# Substitutions in an antibody Fv modelled against a metal-dependent hydrolase

Target, a Desulfobacteraceae metal-dependent hydrolase or one domain of it: MQKRWGSLSDKGTVTLNTDLIGAPKECIEYVIMHELCHLKYNDHSPDFYKYLDSVIPGWERIKHKL

Starting Fv: VH: QVQLVQSGAEVKKPGSSVKVSCKASGGTDNFRFFSWVRQAPGQGLEWMGWILPRIDITNYAQKFQGRVIITADESSNTAYMELNSLKSEDTAVYYCAKFRYDIDITTTIEVHFIIDIWGQGTMVTVSS VL: DIVLTQTPLSLPVSLGDQASISCRSSQSLDEDDGDSSLHWYLQKPGQSPKLLIYKASNRASGVPDRFSGSGSGTDFTLKISRVEAEDLGVYFCSQVYNPLITTFGAGTKLELK

Predicted starting complex, target first:
């Protein structure tokens, strides 16, 4: 069961889960970039993960630190 | 402070293309999010598109779709805007700009993308 | 698409006057957290635009306190309590909406009578 770390609003704001306060900078950056990837794929389909892997290589390692 | 320095003024003939550069320096910005906005003489501001080079995403205003190409070179921290099939109504000052945001969250959980830093502008004149 | 309508398009003033500029949005700009995604820029003659007010009411760094922004939903106002010569220029409202599309109002020219 995955924890929701962020969301992208209709008004173009990325809202982060408060549990990210004090997290490593790379983890926070990953969450922001992940939400921005939804500008291209608005779900968590296989195509979204293929895209994510191509633009943020090694994202799975960063996510596990969360 | 981040500074945006754009390439110099250009005079072009109808039907040609122009490519304007925008180099960012002096910042600690972890995103290299570039937006392009133009202003015809005596007119308002018109958004053209943006690029986020880190994740290789672009978005273009519908009016310019098919004529504009926005690219970036992350290693040189430089963005480019190319406008093809130029017409006289494309005569304008072309601005690059960057969004304000902060990813060091010690006191806030909101990341707003607000255009704050603007380049000096590049005049492109399209005339016969 | 979100349309921003500014009024007036031209605002002649005398120095020391109070000035008020309106921006109306075709859709609500309110976020769930209570902030509004409406921003104001000043473009002085021959210069690039500069951020003046962000999120409806927050002054950008270095902006004098004679500038204030207010409003929510679809109606927003920029006020200048006492106009000075350096305040002359064109004021734009702006917003960003998903997928990070930026729109601008047509502008309000603040000029001497």
């Amino acid at each position: 069961m995955q924890k929701r770390w962020g969301s992208l609003s209709d008004k173009g704001t990325v809202t982060l889960n408060t549990d990210l306060i004090g997290a490593p900078k790379e983890c926070i950056e990953y969450v922001i970039m992940h939400e921005l990837c939804h500008l291209k794929y608005n779900d968590h389909s296989p195509d979204f993960y293929k895209y994510l892997d191509s633009v943020i290589p090694g994202w799975e390692r960063i996510k596990h630190k969360l | 402070q981040v500074q945006l320095v754009q390439s110099g003024a250009e005079v072009k003939k109808p039907g040609s293309s122009v490519k304007v550069s925008c180099k960012a320096s002096g910042g600690t910005d972890n995103f290299r999010f570039f937006s392009w906005v133009r202003q015809a003489p005596g007119q308002g501001l018109e958004w053209m598109g943006w690029i986020l080079p880190r994740i290789d995403i672009t978005n273009y205003a519908q009016k310019f779709q098919g004529r504009v190409i926005i690219t970036a070179d992350e290693s040189s921290n430089t963005a480019y805007m190319e406008l093809n099939s130029l017409k006289s109504e494309d005569t304008a000052v072309y601005y690059c700009a960057k969004f304000r945001y902060d990813i060091d969250i010690t006191t806030t959980i909101e990341v707003h993308f607000i255009i704050d830093i603007w380049g000096q502008g590049t005049m492109v004149t399209v005339s016969s | 698409d979100i349309v921003l309508t500014q009024t007036p398009l031209s605002l002649p003033v005398s120095l020391g006057d109070q000035a008020s500029i309106s921006c109306r949005s075709s859709q609500s700009l309110d976020e769930d957290d209570g902030d509004s995604s409406l921003h104001w820029y000043l473009q002085k003659p021959g210069q690039s635009p500069k951020l003046l007010i962000y999120k409806a009411s927050n002054r950008a760094s270095g902006v004098p306190d004679r500038f204030s922004g207010s409003g929510s939903g679809t109606d927003f106002t920029l006020k200048i309590s006492r106009v000075e010569a350096e305040d002359l220029g064109v004021y734009f409202c702006s917003q960003v909406y998903n997928p990070l599309i930026t729109t601008f109002g047509a502008g309000t020219k603040l000029e001497l009578k």

The site combines strands (L8–S9 and G12–L16), neighboring loops, and a largely hydrophobic helical face that includes I32, M33, L36, L39, Y51 and V55. Binder residues are marked HC (heavy chain) or LC (light chain) and numbered sequentially along each chain; unmarked residues are the target's. Each round is compared with the parent, the best design so far. All structures and outcomes are computed predictions, and none is confirmed by experiment.

## Round 1: HC I55W, LC E31W and LC Y97W

The substitutions are I to W at HC position 55, E to W at LC position 31 and Y to W at LC position 97. HC I55, in CDR-H2, packs against L36, C37, V55 and I56 and makes a backbone hydrogen bond to Y51. LC E31 contacts K11 and hydrogen-bonds to T13, while LC Y97 only grazes D10–G12.

The calculation strongly disfavors the variant. It cannot be placed reliably on the target, so crowding by the tryptophans is only a conjecture.

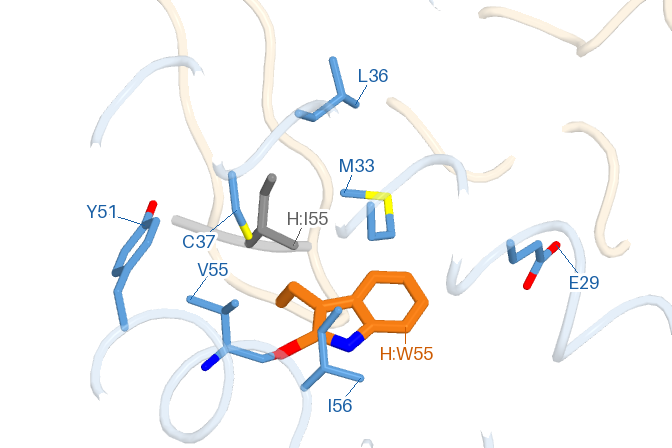
HC I55W near L36, C37, Y51 and V55, with the old side chain gray, the new one orange and target residues blue. These views use one predicted model apiece and draw its polar contacts as dashes; the text follows the consensus of the predictions, so the two can differ.

## Round 2: HC I55E and LC N98D

I to E at HC position 55 accompanies N to D at LC position 98. The isoleucine lies on the helical face, and the CDR-L3 asparagine pairs backbone to backbone with D10.

This design is inferior by the score, and its pose is uncertain. A carboxylate among hydrophobic residues, or another beside acidic D10, could be responsible.

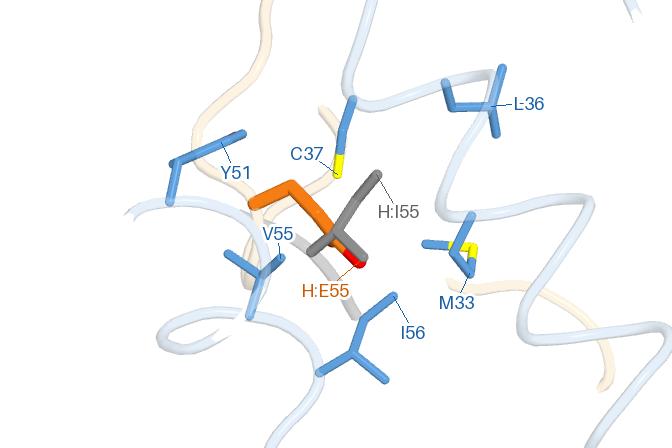
HC I55E with M33, L36, C37, Y51, V55 and I56.

## Round 3: LC E31D and LC D35Y

CDR-L1 receives E to D at position 31 and D to Y at position 35. LC E31 reaches K11 and T13, whereas LC D35 has no consistent partner.

The pair is superior by the score and becomes the parent. Neither new residue holds a stable contact, but HC L52 gains M33, HC Y101 gains E29, and HC E110 hydrogen-bonds to T15. The benefit may therefore be indirect.

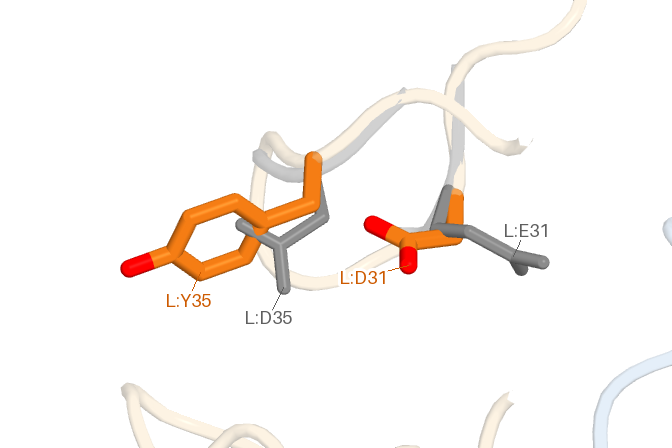
LC E31D and D35Y, with the old binder overlaid on the new pose and no target residue near enough to draw.

## Round 4: HC I55W

I to W at HC position 55 is now made alone. The parent's isoleucine contacts M33 as well as L36, C37, V55 and I56.

The variant is far inferior by the score and has no dependable pose. This substitution is thus sufficient for a large loss, probably because the indole is too bulky for the space.

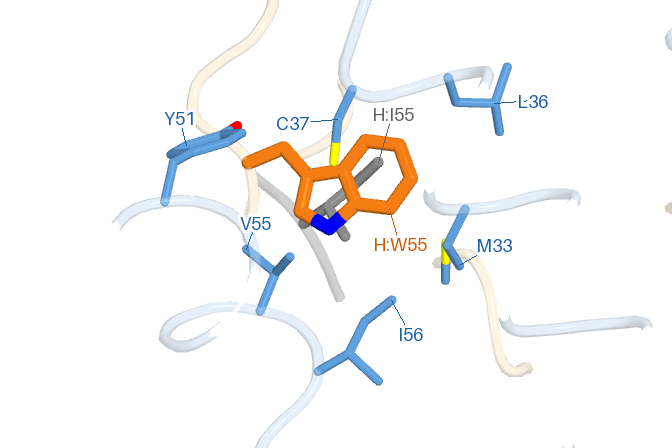
HC I55W beside M33, L36, C37, Y51, V55 and I56.

## Round 5: HC F31H, HC V111S and LC N98H

This round combines F to H at HC position 31, V to S at HC position 111 and N to H at LC position 98. HC F31 covers E29, I32, M33 and L36. HC V111 pairs with the V14 backbone and packs against V14, L16 and I32, while LC N98 pairs with D10.

The calculation disfavors the combination, leaving its placement unresolved. Making two hydrophobic contact residues polar is a plausible cause, though no substitution is isolated.

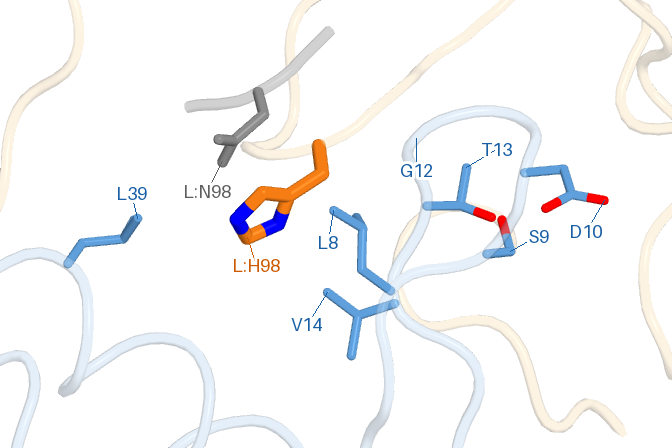
LC N98H with L8, S9, D10, G12, T13, V14 and L39.

## Round 6: HC T107Y

The substitution is T to Y at HC position 107, a CDR-H3 residue that just brushes T18.

The score is essentially unchanged, and the parent is kept. Tyrosine also only brushes T18, suggesting a peripheral position; elsewhere, LC N98 picks up S9.

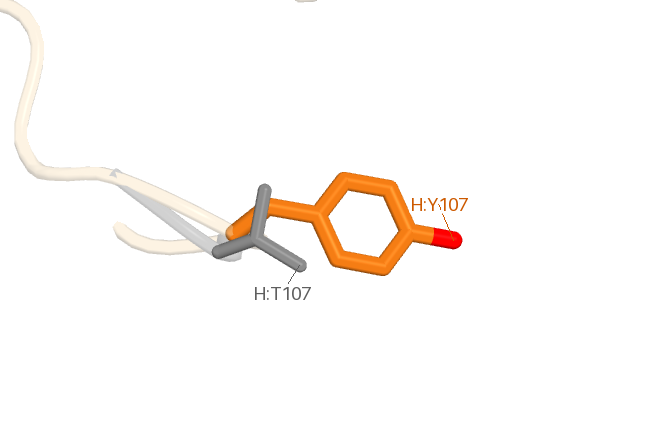
HC T107Y, with no target residue within drawing range.

## Round 7: HC I55L, LC P99N and LC L100F

I to L at HC position 55 comes with P to N at LC position 99 and L to F at LC position 100. HC I55 sits against the helices, LC P99 scarcely reaches L39, and LC L100 rests on G12.

The calculation favors this set, and all three are carried forward. HC L55 retains the isoleucine's contacts, LC N99 packs against L39, and LC F100 spans G12, L36 and L39. HC D56 gains a backbone hydrogen bond to K40, although the recently acquired M33 and E29 contacts of HC L52 and HC Y101 lapse. Fuller coverage of L36 and L39 may explain the gain, but individual contributions are unknown.

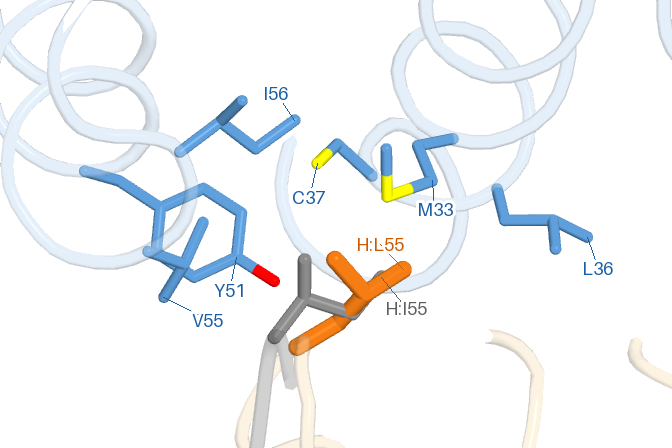
HC I55L against M33, L36, C37, Y51, V55 and I56.

## Round 8: HC R54W

R to W at HC position 54 replaces a CDR-H2 arginine lying against M33.

The result is inferior by the score. Tryptophan keeps M33 and adds V55 and I56, but the bond between HC D56 and K40 disappears. The ring may shift the loop at a cost exceeding the extra packing.

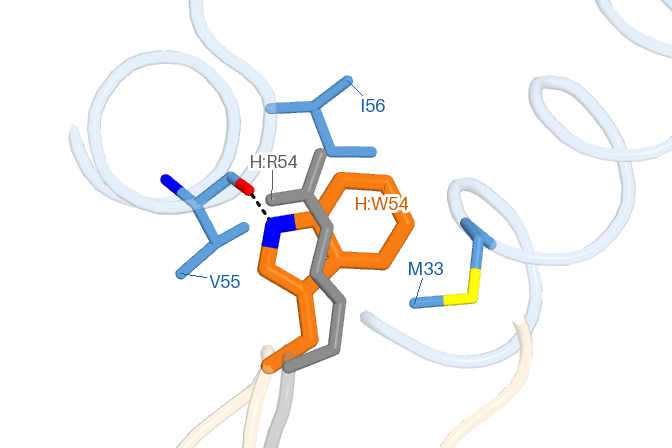
HC R54W with M33, V55 and I56.

## Round 9: HC R54K and LC S28T

R to K at HC position 54 is paired with S to T at LC position 28. The arginine contacts M33, and the serine is marginally within reach of K11.

The calculation is indifferent, so the parent stands. Both contacts persist, consistent with lysine supplying a similarly flexible, positively charged side chain.

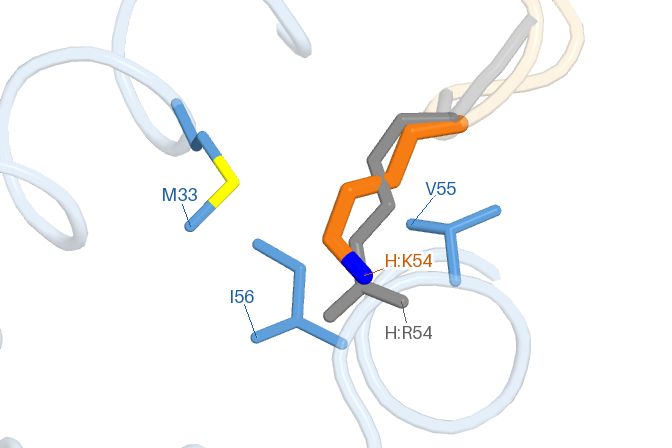
HC R54K with M33, V55 and I56.

## Round 10: LC N98G and LC F100A

CDR-L3 receives N to G at position 98 and F to A at position 100. LC N98 pairs with the D10 backbone, and LC F100 bridges G12, L36 and L39.

The double substitution is disfavored by the calculation. Glycine loses the pairing and merely skims K11 and G12, while alanine makes no lasting contact. Either loss could matter, and new CDR-H3 contacts with I21, E29 and I32 apparently do not compensate.

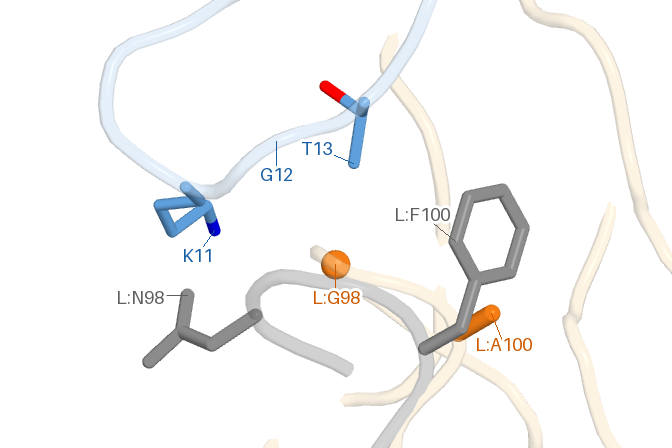
LC F100A and N98G near K11, G12 and T13, with the old binder overlaid on the new pose.

## Round 11: HC F113D

F to D at HC position 113 replaces a CDR-H3 ring packed against L36.

By the score, the variant is inferior. Aspartate leaves L36 and only grazes K11 and G12; HC F31 also loses L36, and HC W50 loses L39. A small charged residue seems unable to support this hydrophobic cluster.

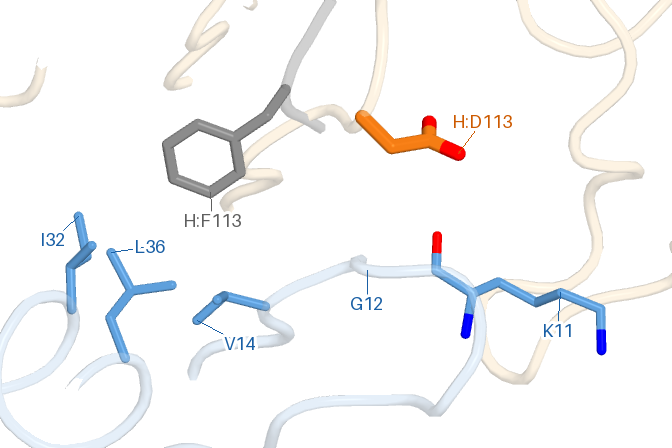
HC F113D with K11, G12, V14, I32 and L36.

## Round 12: HC R54F

The substitution is R to F at HC position 54, where arginine contacts M33.

The calculation disfavors it. Phenylalanine retains M33, but the hydrogen bonds from HC D56 to K40 and HC N30 to E29 are lost. Together with the tryptophan and lysine variants, this suggests that flexibility or positive charge suits the position better than an aromatic ring.

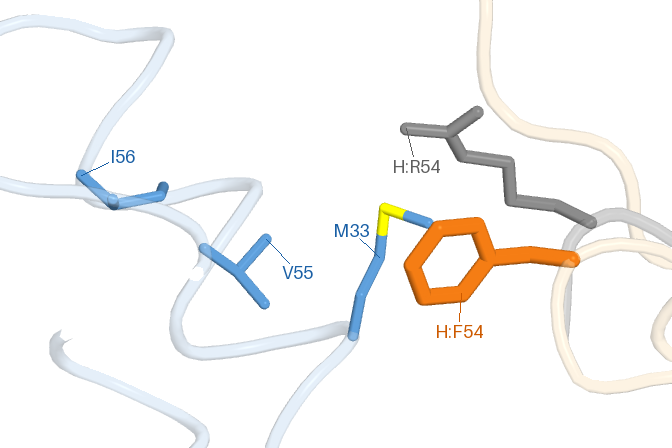
HC R54F with M33, V55 and I56.

## Round 13: HC L55Q, HC Y101S and HC F113P

The HC substitutions are L to Q at position 55, Y to S at position 101 and F to P at position 113. HC L55 and HC F113 both contact L36, the leucine also covering M33, C37, V55 and I56. HC Y101 lightly touches E29.

This design is markedly inferior by the score. Glutamine keeps the Y51 bond but packs only against Y51 and V55, serine has no stable partner, and proline contacts G12 instead of L36. Reduced hydrophobic coverage of the helix is the likely cause.

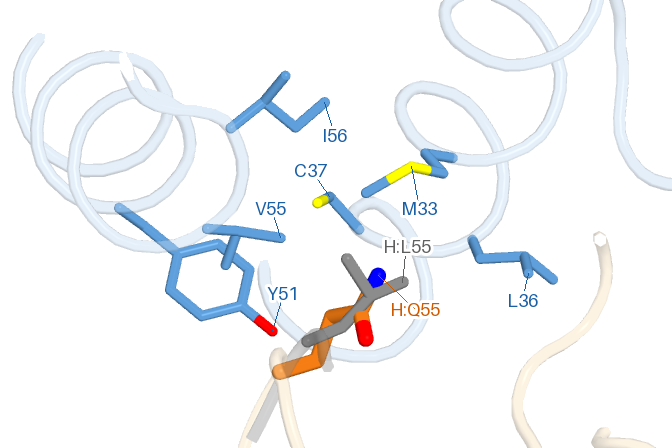
HC L55Q with M33, L36, C37, Y51, V55 and I56.

## Round 14: LC D30V

D to V at LC position 30 alters a CDR-L1 residue at the fringe of K11.

Valine is favored by the calculation, giving a new parent. It remains just as peripheral, so its own contacts do not explain the gain. Elsewhere, HC I105 pairs with the G22 backbone and HC I103 gains I32, while some packing on T15 and L16 is lost. Removing a charge from this acidic loop may help indirectly.

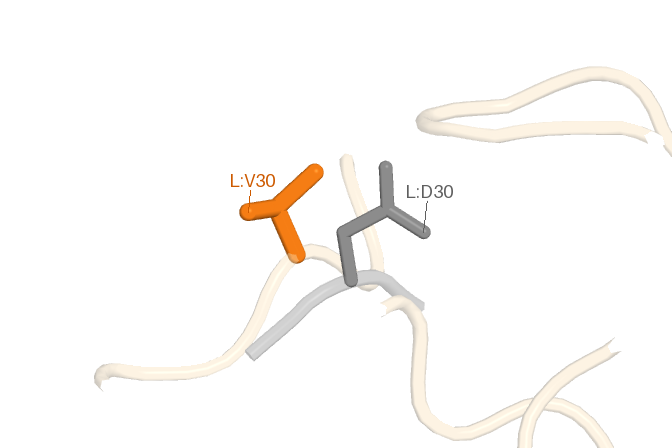
LC D30V, with no target residue close enough to show.

## Round 15: HC E110T, LC S37T and LC Y97L

E to T at HC position 110 joins S to T at LC position 37 and Y to L at LC position 97. HC E110 packs against T13; both LC residues graze K11, and the tyrosine also D10.

The score marks the variant as inferior. HC T110 keeps T13, LC T37 loses its faint contact, and LC L97 brushes only K11. Contacts elsewhere are both gained and lost, offering no clear explanation.

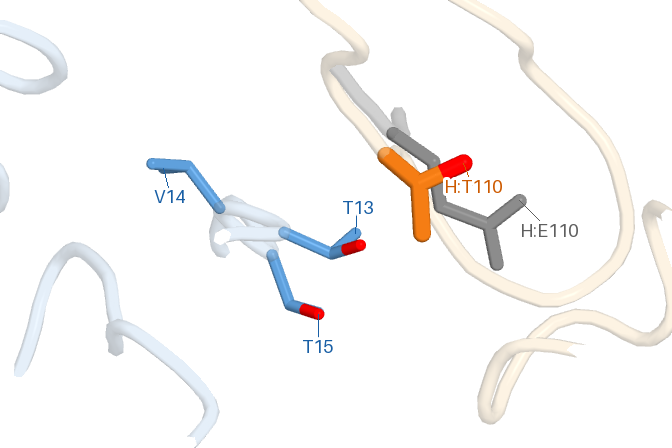
HC E110T with T13, V14 and T15.

## Final design and what the target wants

The best design comes from round 14 and carries HC I55L with LC D30V, E31D, D35Y, P99N and L100F. It is far superior to the start by the score, with a moderately confident predicted interface.

Final Fv: VH: QVQLVQSGAEVKKPGSSVKVSCKASGGTDNFRFFSWVRQAPGQGLEWMGWILPRLDITNYAQKFQGRVIITADESSNTAYMELNSLKSEDTAVYYCAKFRYDIDITTTIEVHFIIDIWGQGTMVTVSS VL: DIVLTQTPLSLPVSLGDQASISCRSSQSLVDDDGYSSLHWYLQKPGQSPKLLIYKASNRASGVPDRFSGSGSGTDFTLKISRVEAEDLGVYFCSQVYNNFITTFGAGTKLELK

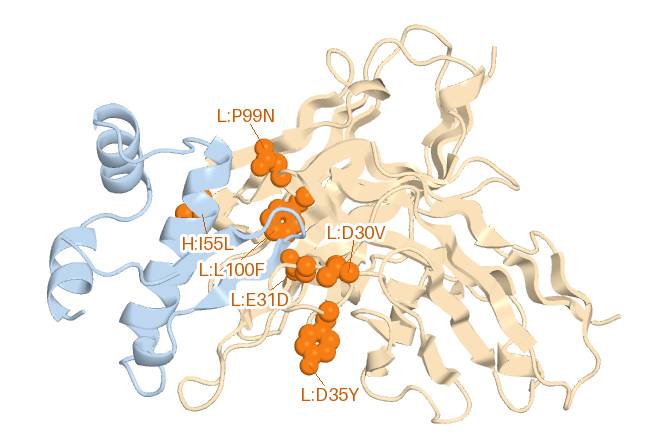
The final complex, with the target pale blue, the binder pale orange and side chains that differ from the start as orange spheres.

The predictions favor hydrophobic coverage of I32, M33, L36 and L39, with leucine or isoleucine at HC 55 and phenylalanine at HC 113. HC F31, HC V111 and LC F100 extend this surface, although they are varied only in combination. HC 54 accommodates arginine or lysine. Backbone pairing runs from HC I105, HC I109, HC V111 and LC N98 to G22, L16, V14 and D10, respectively. In CDR-L1, valine is preferred to aspartate at LC 30, and LC D31 hydrogen-bonds to S9 and T13 in the final model.

The calculations argue against tryptophan at HC 55, tryptophan or phenylalanine at HC 54, and aspartate at HC 113. Less directly, they discourage polar side chains at HC 55 and trimming LC 98 and LC 100 together.